Designing a minibinder for a DUF3247 domain-containing protein

An exposed set of beta strands poses an awkward chemical problem. On this site, valine and leucine lie among threonines, glycines that offer only backbone, and acidic side chains that are costly to take out of water. A binder has to cover the nonpolar surface while accommodating the polar groups around it.

The target is a DUF3247 domain-containing protein from Xanthomonadaceae: MSRTAPRVHVDQATIERLKELQLALDAELTVELHLRDGTTRVGTLPDRPTVQQFLDPQGNEGTNGQLRIDTGDAGIHIVWLDEVERFVRLGSC

The starting design is a minibinder of 63 residues: MSLEEKVYYYYENGYHYAMAFVAYFMYERGKLPSEASEEELEEARREFKEWYEEMLRRRGLLS

Predicted complex (target, then binder):
Amino acid sequence: MSRTAPRVHVDQATIERLKELQLALDAELTVELHLRDGTTRVGTLPDRPTVQQFLDPQGNEGTNGQLRIDTGDAGIHIVWLDEVERFVRLGSC
Amino acid sequence: MSLEEKVYYYYENGYHYAMAFVAYFMYERGKLPSEASEEELEEARREFKEWYEEMLRRRGLLS
Repeated sequence: MSRTAPRVHVDQATIERLKELQLALDAELTVELHLRDGTTRVGTLPDRPTVQQFLDPQGNEGTNGQLRIDTGDAGIHIVWLDEVERFVRLGSC
Repeated sequence: MSLEEKVYYYYENGYHYAMAFVAYFMYERGKLPSEASEEELEEARREFKEWYEEMLRRRGLLS
């Protein structure tokens, strides 16, 4: 069963950046995520991000990643790693 | 939900202290922690500690 993503990447530089984000955004961190569309999400990461192979809507195969961020409201939000422009570590317990 | 109710929700559900502090800071200062100087953050941490401990005392969770 193939996983789907809105975007996938095949270029090595982008894949390396996704893997760097995966290592840096470890579980239990509280972070500010600054997304490429200009929005900011502040919360705690319940899990380490994943980096995997996906199919995009056009059927192209490539790499992307996901993280979950618990913003302290009623829900956990999914963020695609390629949407993360930068982050600021705010603390860990 | 009020700030106290949100912070108590974090306490009750085992969220890290940093998560509660960040909620307090953003509510009280109207900005992101990354927009604050180190001095401002230190002051806010002291304020939050006193506020948080008093909140817990009112709820019978701290002597």

The effect of each mutation is inferred by computation, so neither the structures nor the outcomes are measured. The binder meets the target with its first two helices and the loop after each. Every trial mutates the binder and is judged against the best design so far.

Trial 1. What is the call on His16Asp, in the loop after the first helix: keep, cut or indifferent?

Prediction: Keep; modelled binding improves. Histidine lies against the target's Glu28 and Cys93, whereas aspartate only grazes its Thr30, and the binder's Tyr17 takes up contact with Cys93. The benefit may come from that rearrangement, since the aspartate itself touches so little. Asp16 is carried forward.

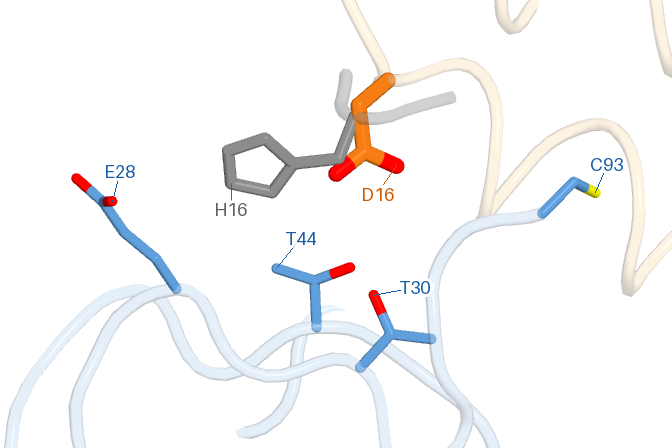
His16Asp near target Glu28, Thr30 and Cys93, with the old side chain gray, the new one orange and target residues blue. Dashes in these pictures mark polar contacts in a single prediction; only those that persist from model to model count as bonds in the text.

Trial 2. Is Ser34Tyr, in the loop after the second helix, a good or bad idea for binding?

Prediction: A bad idea; computed binding drops sharply. Serine hydrogen-bonds to the target's Glu32 through both backbone and side chain and rests against its Val88. With tyrosine, the binder cannot be placed reliably, perhaps because the ring prevents the close approach those bonds require.

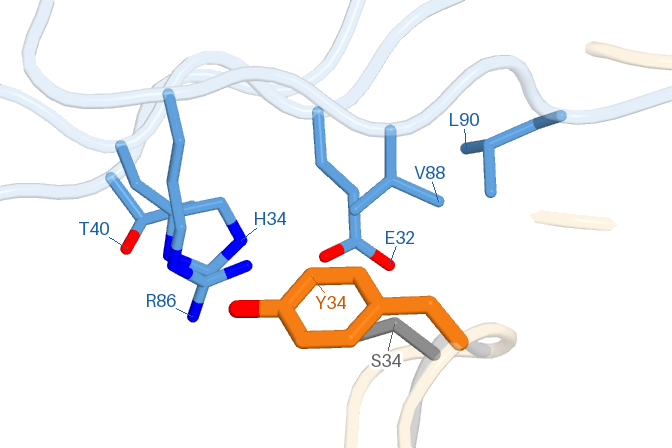
Ser34Tyr laid onto the earlier design's pose, near target Glu32, His34 and Val88.

Trial 3. Would one anticipate that Ala18His, in the second helix, binds less well than the best design so far?

Prediction: Yes, much weaker binding is anticipated. Alanine just reaches the target's Gly91, and the histidine variant has no convincing bound arrangement. A rigid, polar ring may be hard to accommodate so near the target's backbone.

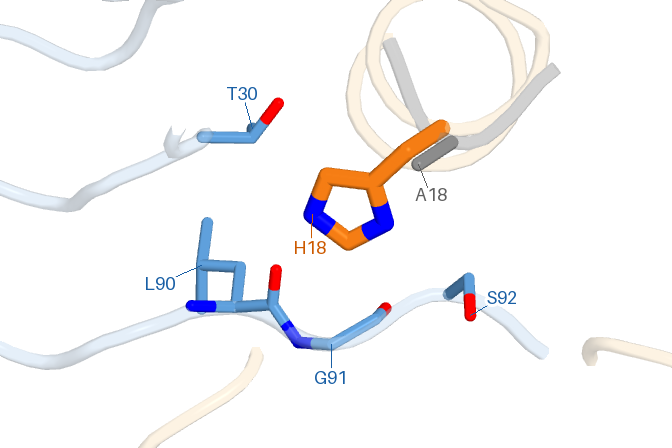
Ala18His laid onto the earlier design's pose, near target Thr30, Leu90 and Gly91.

Trial 4. Does Lys6Ile, in the first helix, rate as positive, negative or null for affinity?

Prediction: Negative, most likely. Lysine lies against the target's Asp73 and forms a salt bridge with it. Isoleucine, shorter and uncharged, makes no lasting contact, and the binder's Tyr17 also leaves the target's Cys93. Losing the charge pair is the simplest explanation.

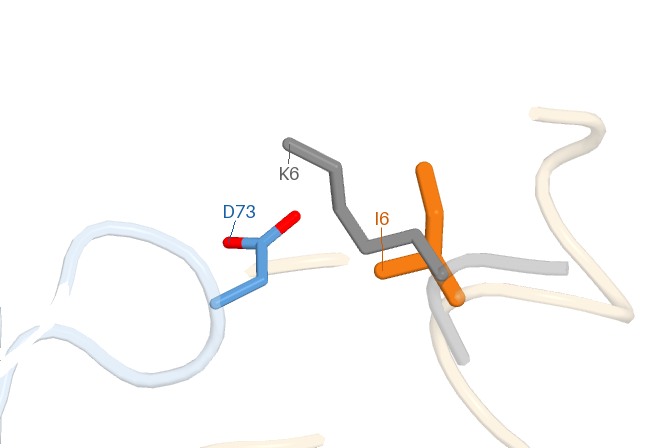
Lys6Ile beside target Asp73.

Trial 5. Does Met19Tyr, in the second helix, affect how the binder binds?

Prediction: It seems to; modelled binding weakens greatly. Methionine covers the target's Gly43 and Thr71, while tyrosine leaves the binder's position uncertain. A flexible chain can mould itself to the backbone exposed at a glycine, which a broad, rigid ring may be unable to do here.

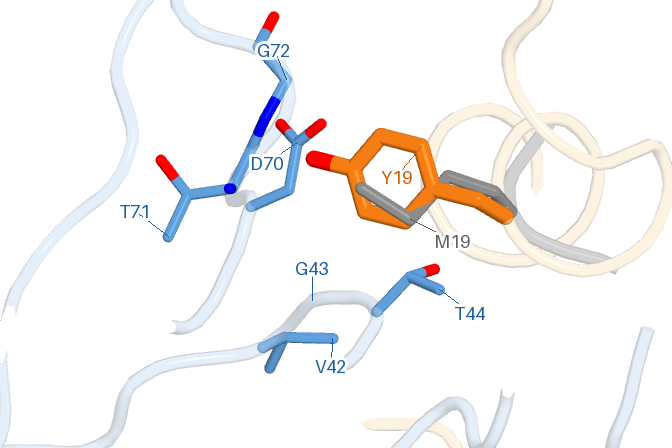
Met19Tyr with target Gly43, Thr44 and Thr71.

Trial 6. Would Tyr15His, in the loop after the first helix, disrupt binding?

Prediction: Yes, severe disruption is expected. Tyrosine hydrogen-bonds to the target's Asp70 and sits against both Asp70 and Gly72. No dependable complex emerges with histidine. Although it too can donate a hydrogen bond, its shorter reach probably cannot span the same gap.

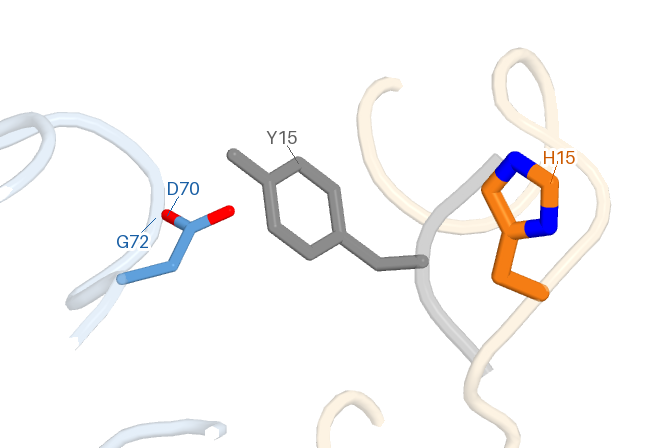
Tyr15His beside target Asp70 and Gly72.

Trial 7. Keep, cut or indifferent: which fits Met26Tyr, in the second helix?

Prediction: Cut; computed binding is far worse. Methionine makes a nonpolar contact with the target's Val42, and the tyrosine variant finds no clear seat on the target. The ring may be too wide or too stiff for the space over that valine.

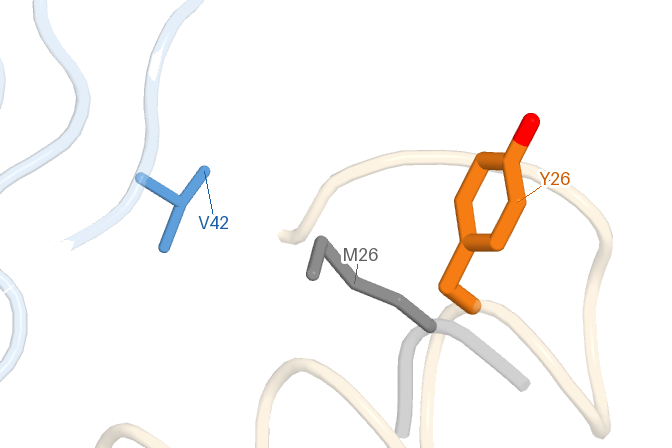
Met26Tyr beside target Val42.

Trial 8. Is the loop mutation Tyr15Gln a good or bad idea?

Prediction: A bad idea; expected affinity falls steeply. Where tyrosine engages the target's Asp70 and Gly72, glutamine gives no trustworthy placement. Taken with the histidine result, this suggests that hydrogen-bonding ability is insufficient without tyrosine's length and broad ring.

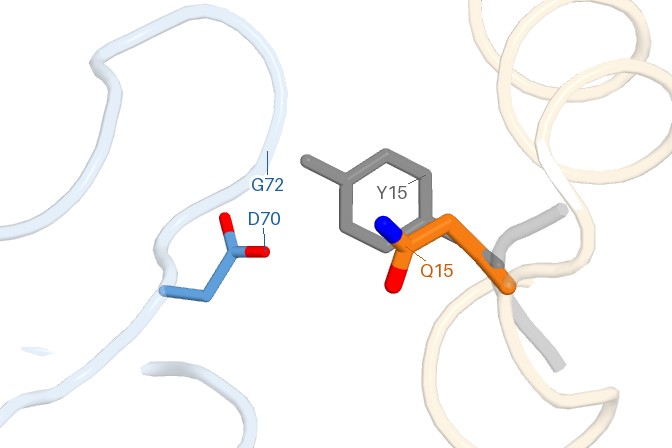
Tyr15Gln beside target Asp70 and Gly72.

Trial 9. Would one anticipate weaker binding from the loop mutation Ser34Arg?

Prediction: Yes, far weaker binding is anticipated. Arginine could in principle pair with the target's Glu32, but serine's hydrogen bonds to it and contact with target Val88 give way to an ill-defined complex. Both large replacements fare badly, so a close fit probably matters more here than opposite charge.

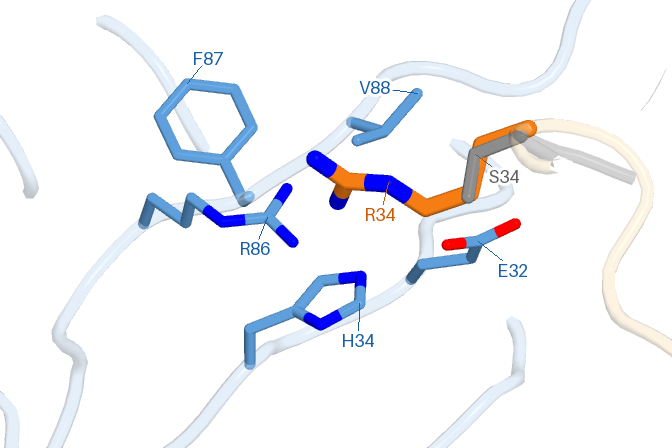
Ser34Arg laid onto the earlier design's pose, near target Glu32, Arg86 and Val88.

Trial 10. Is Val22Ile, in the second helix, positive, negative or null for affinity?

Prediction: Positive, most likely. Both side chains meet the target's Leu90, isoleucine with one more carbon. Elsewhere, the binder's Tyr10 gains hydrogen bonds to the target backbone at Thr71 and Asp73, and binder Arg45 gains one at Cys93, though binder Tyr17 loses its contact there. The extra bulk may adjust how the helices sit. Ile22 is carried forward with Asp16.

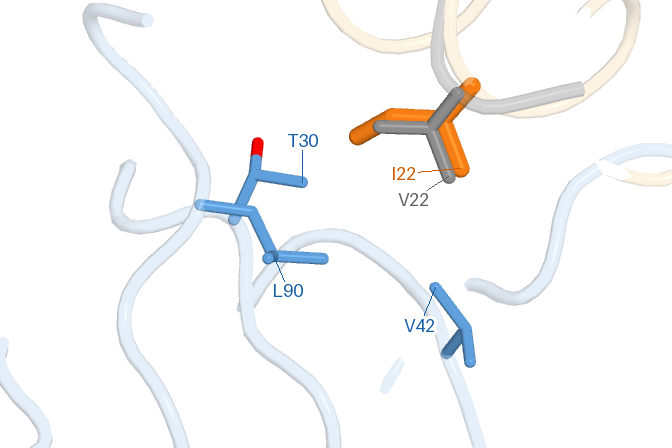
Val22Ile with target Thr30, Val42 and Leu90.

Trial 11. Does Met26Ala, in the second helix, affect binding?

Prediction: It seems to; modelled binding is much weaker. Alanine lacks the chain with which methionine reaches the target's Val42, and the binder's placement becomes doubtful. Since tyrosine also does poorly, the position appears to need length combined with a slim, flexible shape.

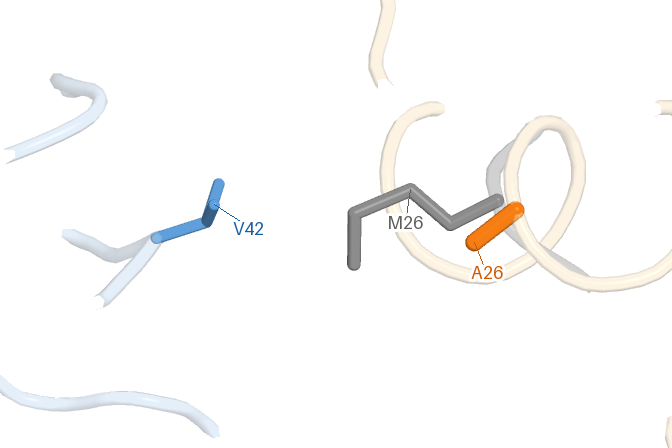
Met26Ala laid onto the earlier design's pose, beside target Val42.

Trial 12. Would Ala18Leu, in the second helix, disrupt binding?

Prediction: No, it greatly enhances computed binding. Alanine only brushes the target's Gly91, whereas leucine settles against both Gly91 and Thr30. The gain comes even though the binder's Arg45 loses its hydrogen bond and packing with target Cys93. Leucine plausibly fills spare room with a nonpolar, adaptable shape that histidine lacks. Leu18 joins Asp16 and Ile22 in the best design so far.

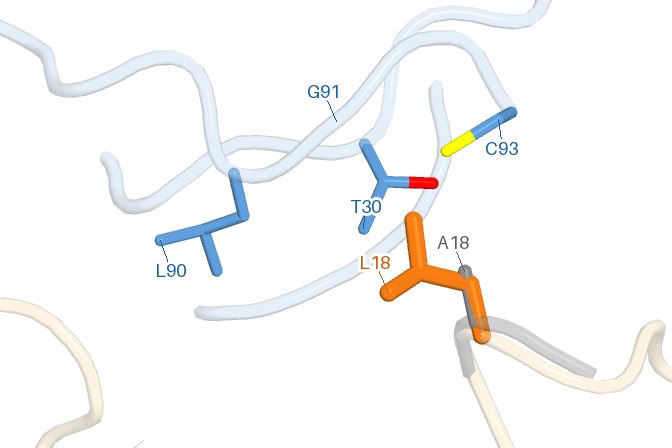
Ala18Leu with target Thr30, Leu90, Gly91 and Cys93.

Trial 13. What is the call on Tyr10Phe, in the first helix: keep, cut or indifferent?

Prediction: Cut; predicted binding worsens. Phenylalanine preserves the ring's contact with the target's Gly72 and Asp73, but loses the hydrogen bonds to the backbone of Thr71 and Asp73 and to the Asp73 side chain. Because only the hydroxyl is removed, those bonds are the likely source of the difference.

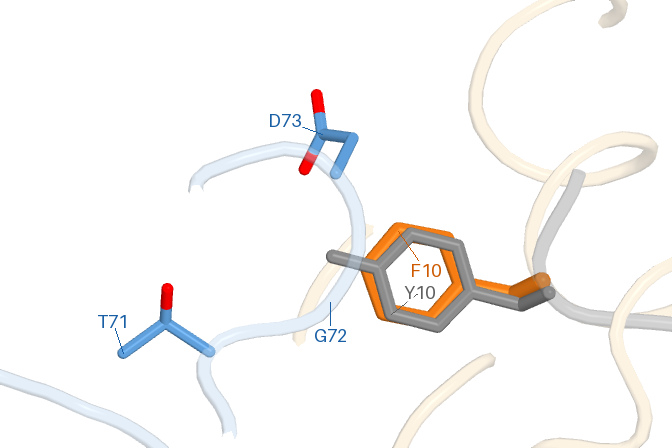
Tyr10Phe with target Thr71, Gly72 and Asp73.

Trial 14. Good idea or bad idea: Leu18Asn, in the second helix?

Prediction: Bad idea; modelled binding drops a long way. Leucine's packing against the target's Thr30 and Gly91 dwindles to glancing contacts with those residues, Leu90 and Ser92. The binder's Met19 gains contact with target Thr71 without making up the loss. Asparagine is close to leucine in size, so this result, like that for histidine, points to a need for nonpolar surface.

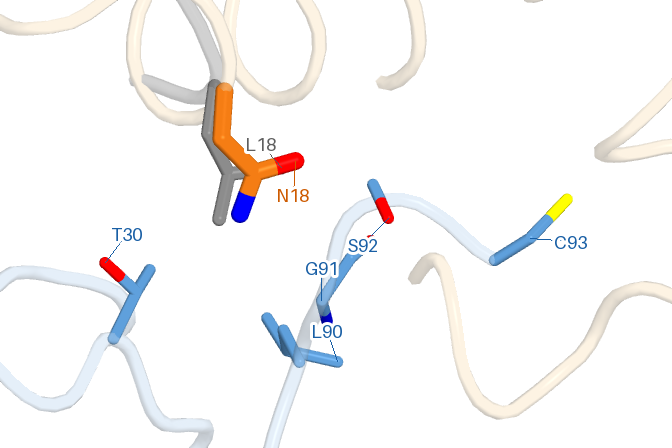
Leu18Asn with target Thr30, Leu90, Gly91 and Ser92.

Trial 15. Would one expect Tyr9Leu, in the first helix, to bind less well than the best design so far?

Prediction: Yes, much weaker binding is expected. Tyrosine leans on the target's Asp73, while leucine holds no consistent contact. The ring's reach may matter, but this lost contact does not readily explain so large an effect.

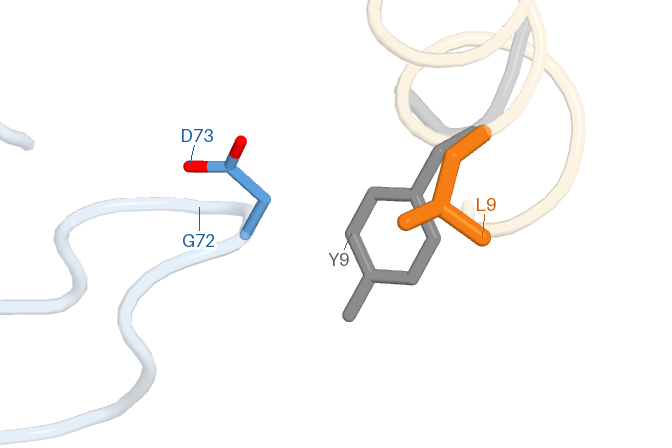
Tyr9Leu beside target Gly72 and Asp73.

Trial 16. How does Leu32Ala, in the loop after the second helix, rate for affinity: positive, negative or null?

Prediction: Strongly negative, most likely. The binder's leucine lies across the target's Glu32 and Thr40, and with alanine no reliable binding arrangement is found. Even polar residues offer carbon surface for packing, and a lone methyl group is probably too short to use it.

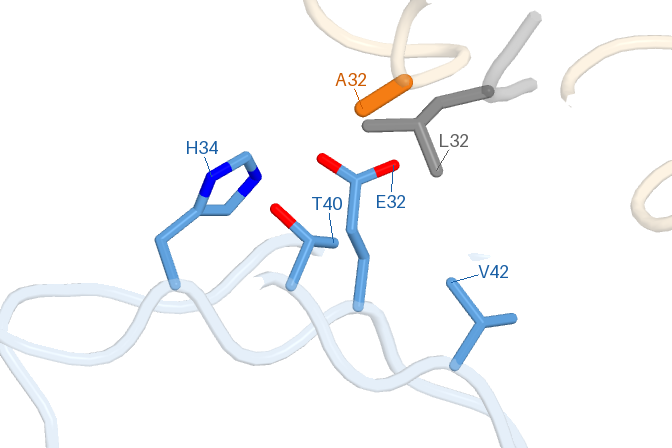
Leu32Ala with target Glu32, His34, Thr40 and Val42.

Trial 17. Does Leu32Asp, at the same loop position, affect binding?

Prediction: It seems to; computed binding weakens severely. Leucine's fit against the target's Glu32 and Thr40 is replaced by an uncertain placement. Repulsion from that glutamate may contribute, but uncharged alanine also fares badly, so lost nonpolar packing is the explanation that covers both.

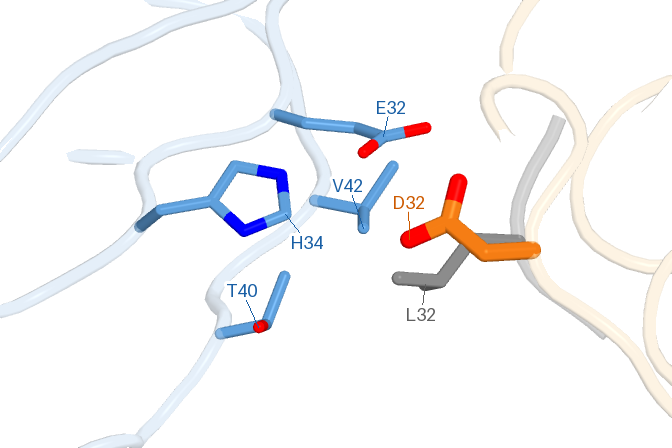
Leu32Asp laid onto the earlier design's pose, near target Glu32 and Thr40.

Trial 18. Would Tyr10Ser, in the first helix, disrupt binding?

Prediction: Yes, modelled binding is badly disrupted. Serine sustains none of tyrosine's contacts with the target's Thr71, Gly72 and Asp73. The binder's Lys6 also loses its packing against Asp73, although binder Asp16 picks up target Cys93. The penalty exceeds phenylalanine's, suggesting that the ring both supplies contact and carries the hydroxyl to its partners.

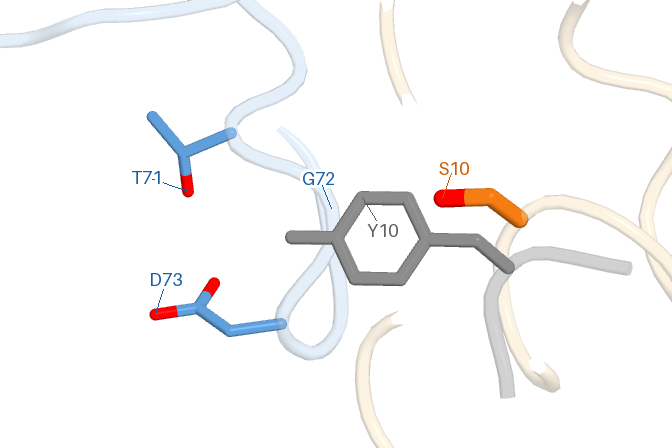
Tyr10Ser with target Thr71, Gly72 and Asp73.

Trial 19. Is Ile22Ala, in the second helix, one to keep, cut or regard with indifference?

Prediction: Cut; expected binding is far worse. Isoleucine presses against the target's Leu90, while alanine only skims it and Val42. The binder's Met19 gains contacts with target Thr30 and Thr71, but binder Tyr10 loses its hydrogen bond to the backbone of target Asp73. The progression from alanine through valine to isoleucine suggests that nonpolar bulk here helps position the first helix as well.

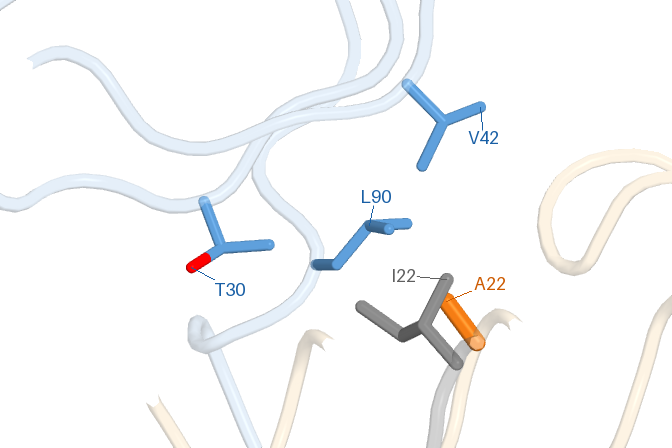
Ile22Ala with target Thr30, Val42 and Leu90.

The best design overall carries His16Asp, Ala18Leu and Val22Ile. It is predicted to bind far better than the starting design, and its interface is modelled with confidence.

Its sequence is: MSLEEKVYYYYENGYDYLMAFIAYFMYERGKLPSEASEEELEEARREFKEWYEEMLRRRGLLS

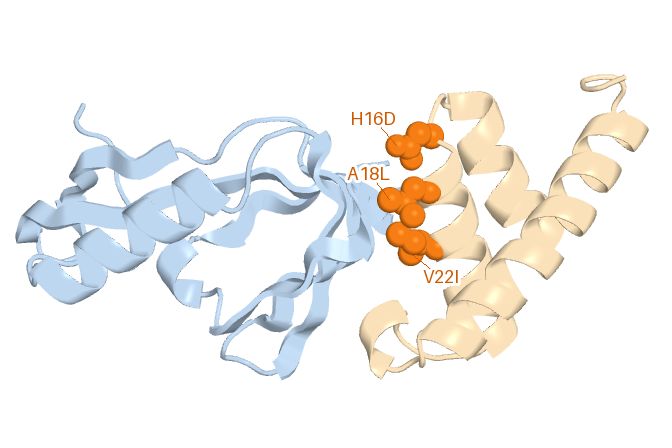
The final complex, with the target pale blue, the binder pale orange and side chains that differ from the start as orange spheres.

The predictions favor a binder that lays aliphatic side chains across this target's strands. On the second helix, Leu18 covers target Thr30 and Gly91, Met19 covers target Gly43 and Thr44, Ile22 meets target Leu90, and Met26 reaches target Val42. In the following loop, Leu32 supplies bulk against target Glu32 and Thr40, while the small Ser34 hydrogen-bonds to that glutamate. Binder Pro33 also touches target Leu90, but is untested.

Around the target's Asp70 to Asp73, the predictions favor long side chains with polar tips: the binder's Tyr10 and Tyr15 for hydrogen bonds and packing, Tyr9 for packing, and Lys6 for a salt bridge. They also prefer aspartate to histidine at binder position 16, possibly for indirect reasons. They argue against polar residues at binder position 18, tyrosine at 19 or 26, alanine at 22, 26 or 32, aspartate at 32, large side chains at 34, and shorter replacements for the lysine and tyrosines that face the target's aspartates.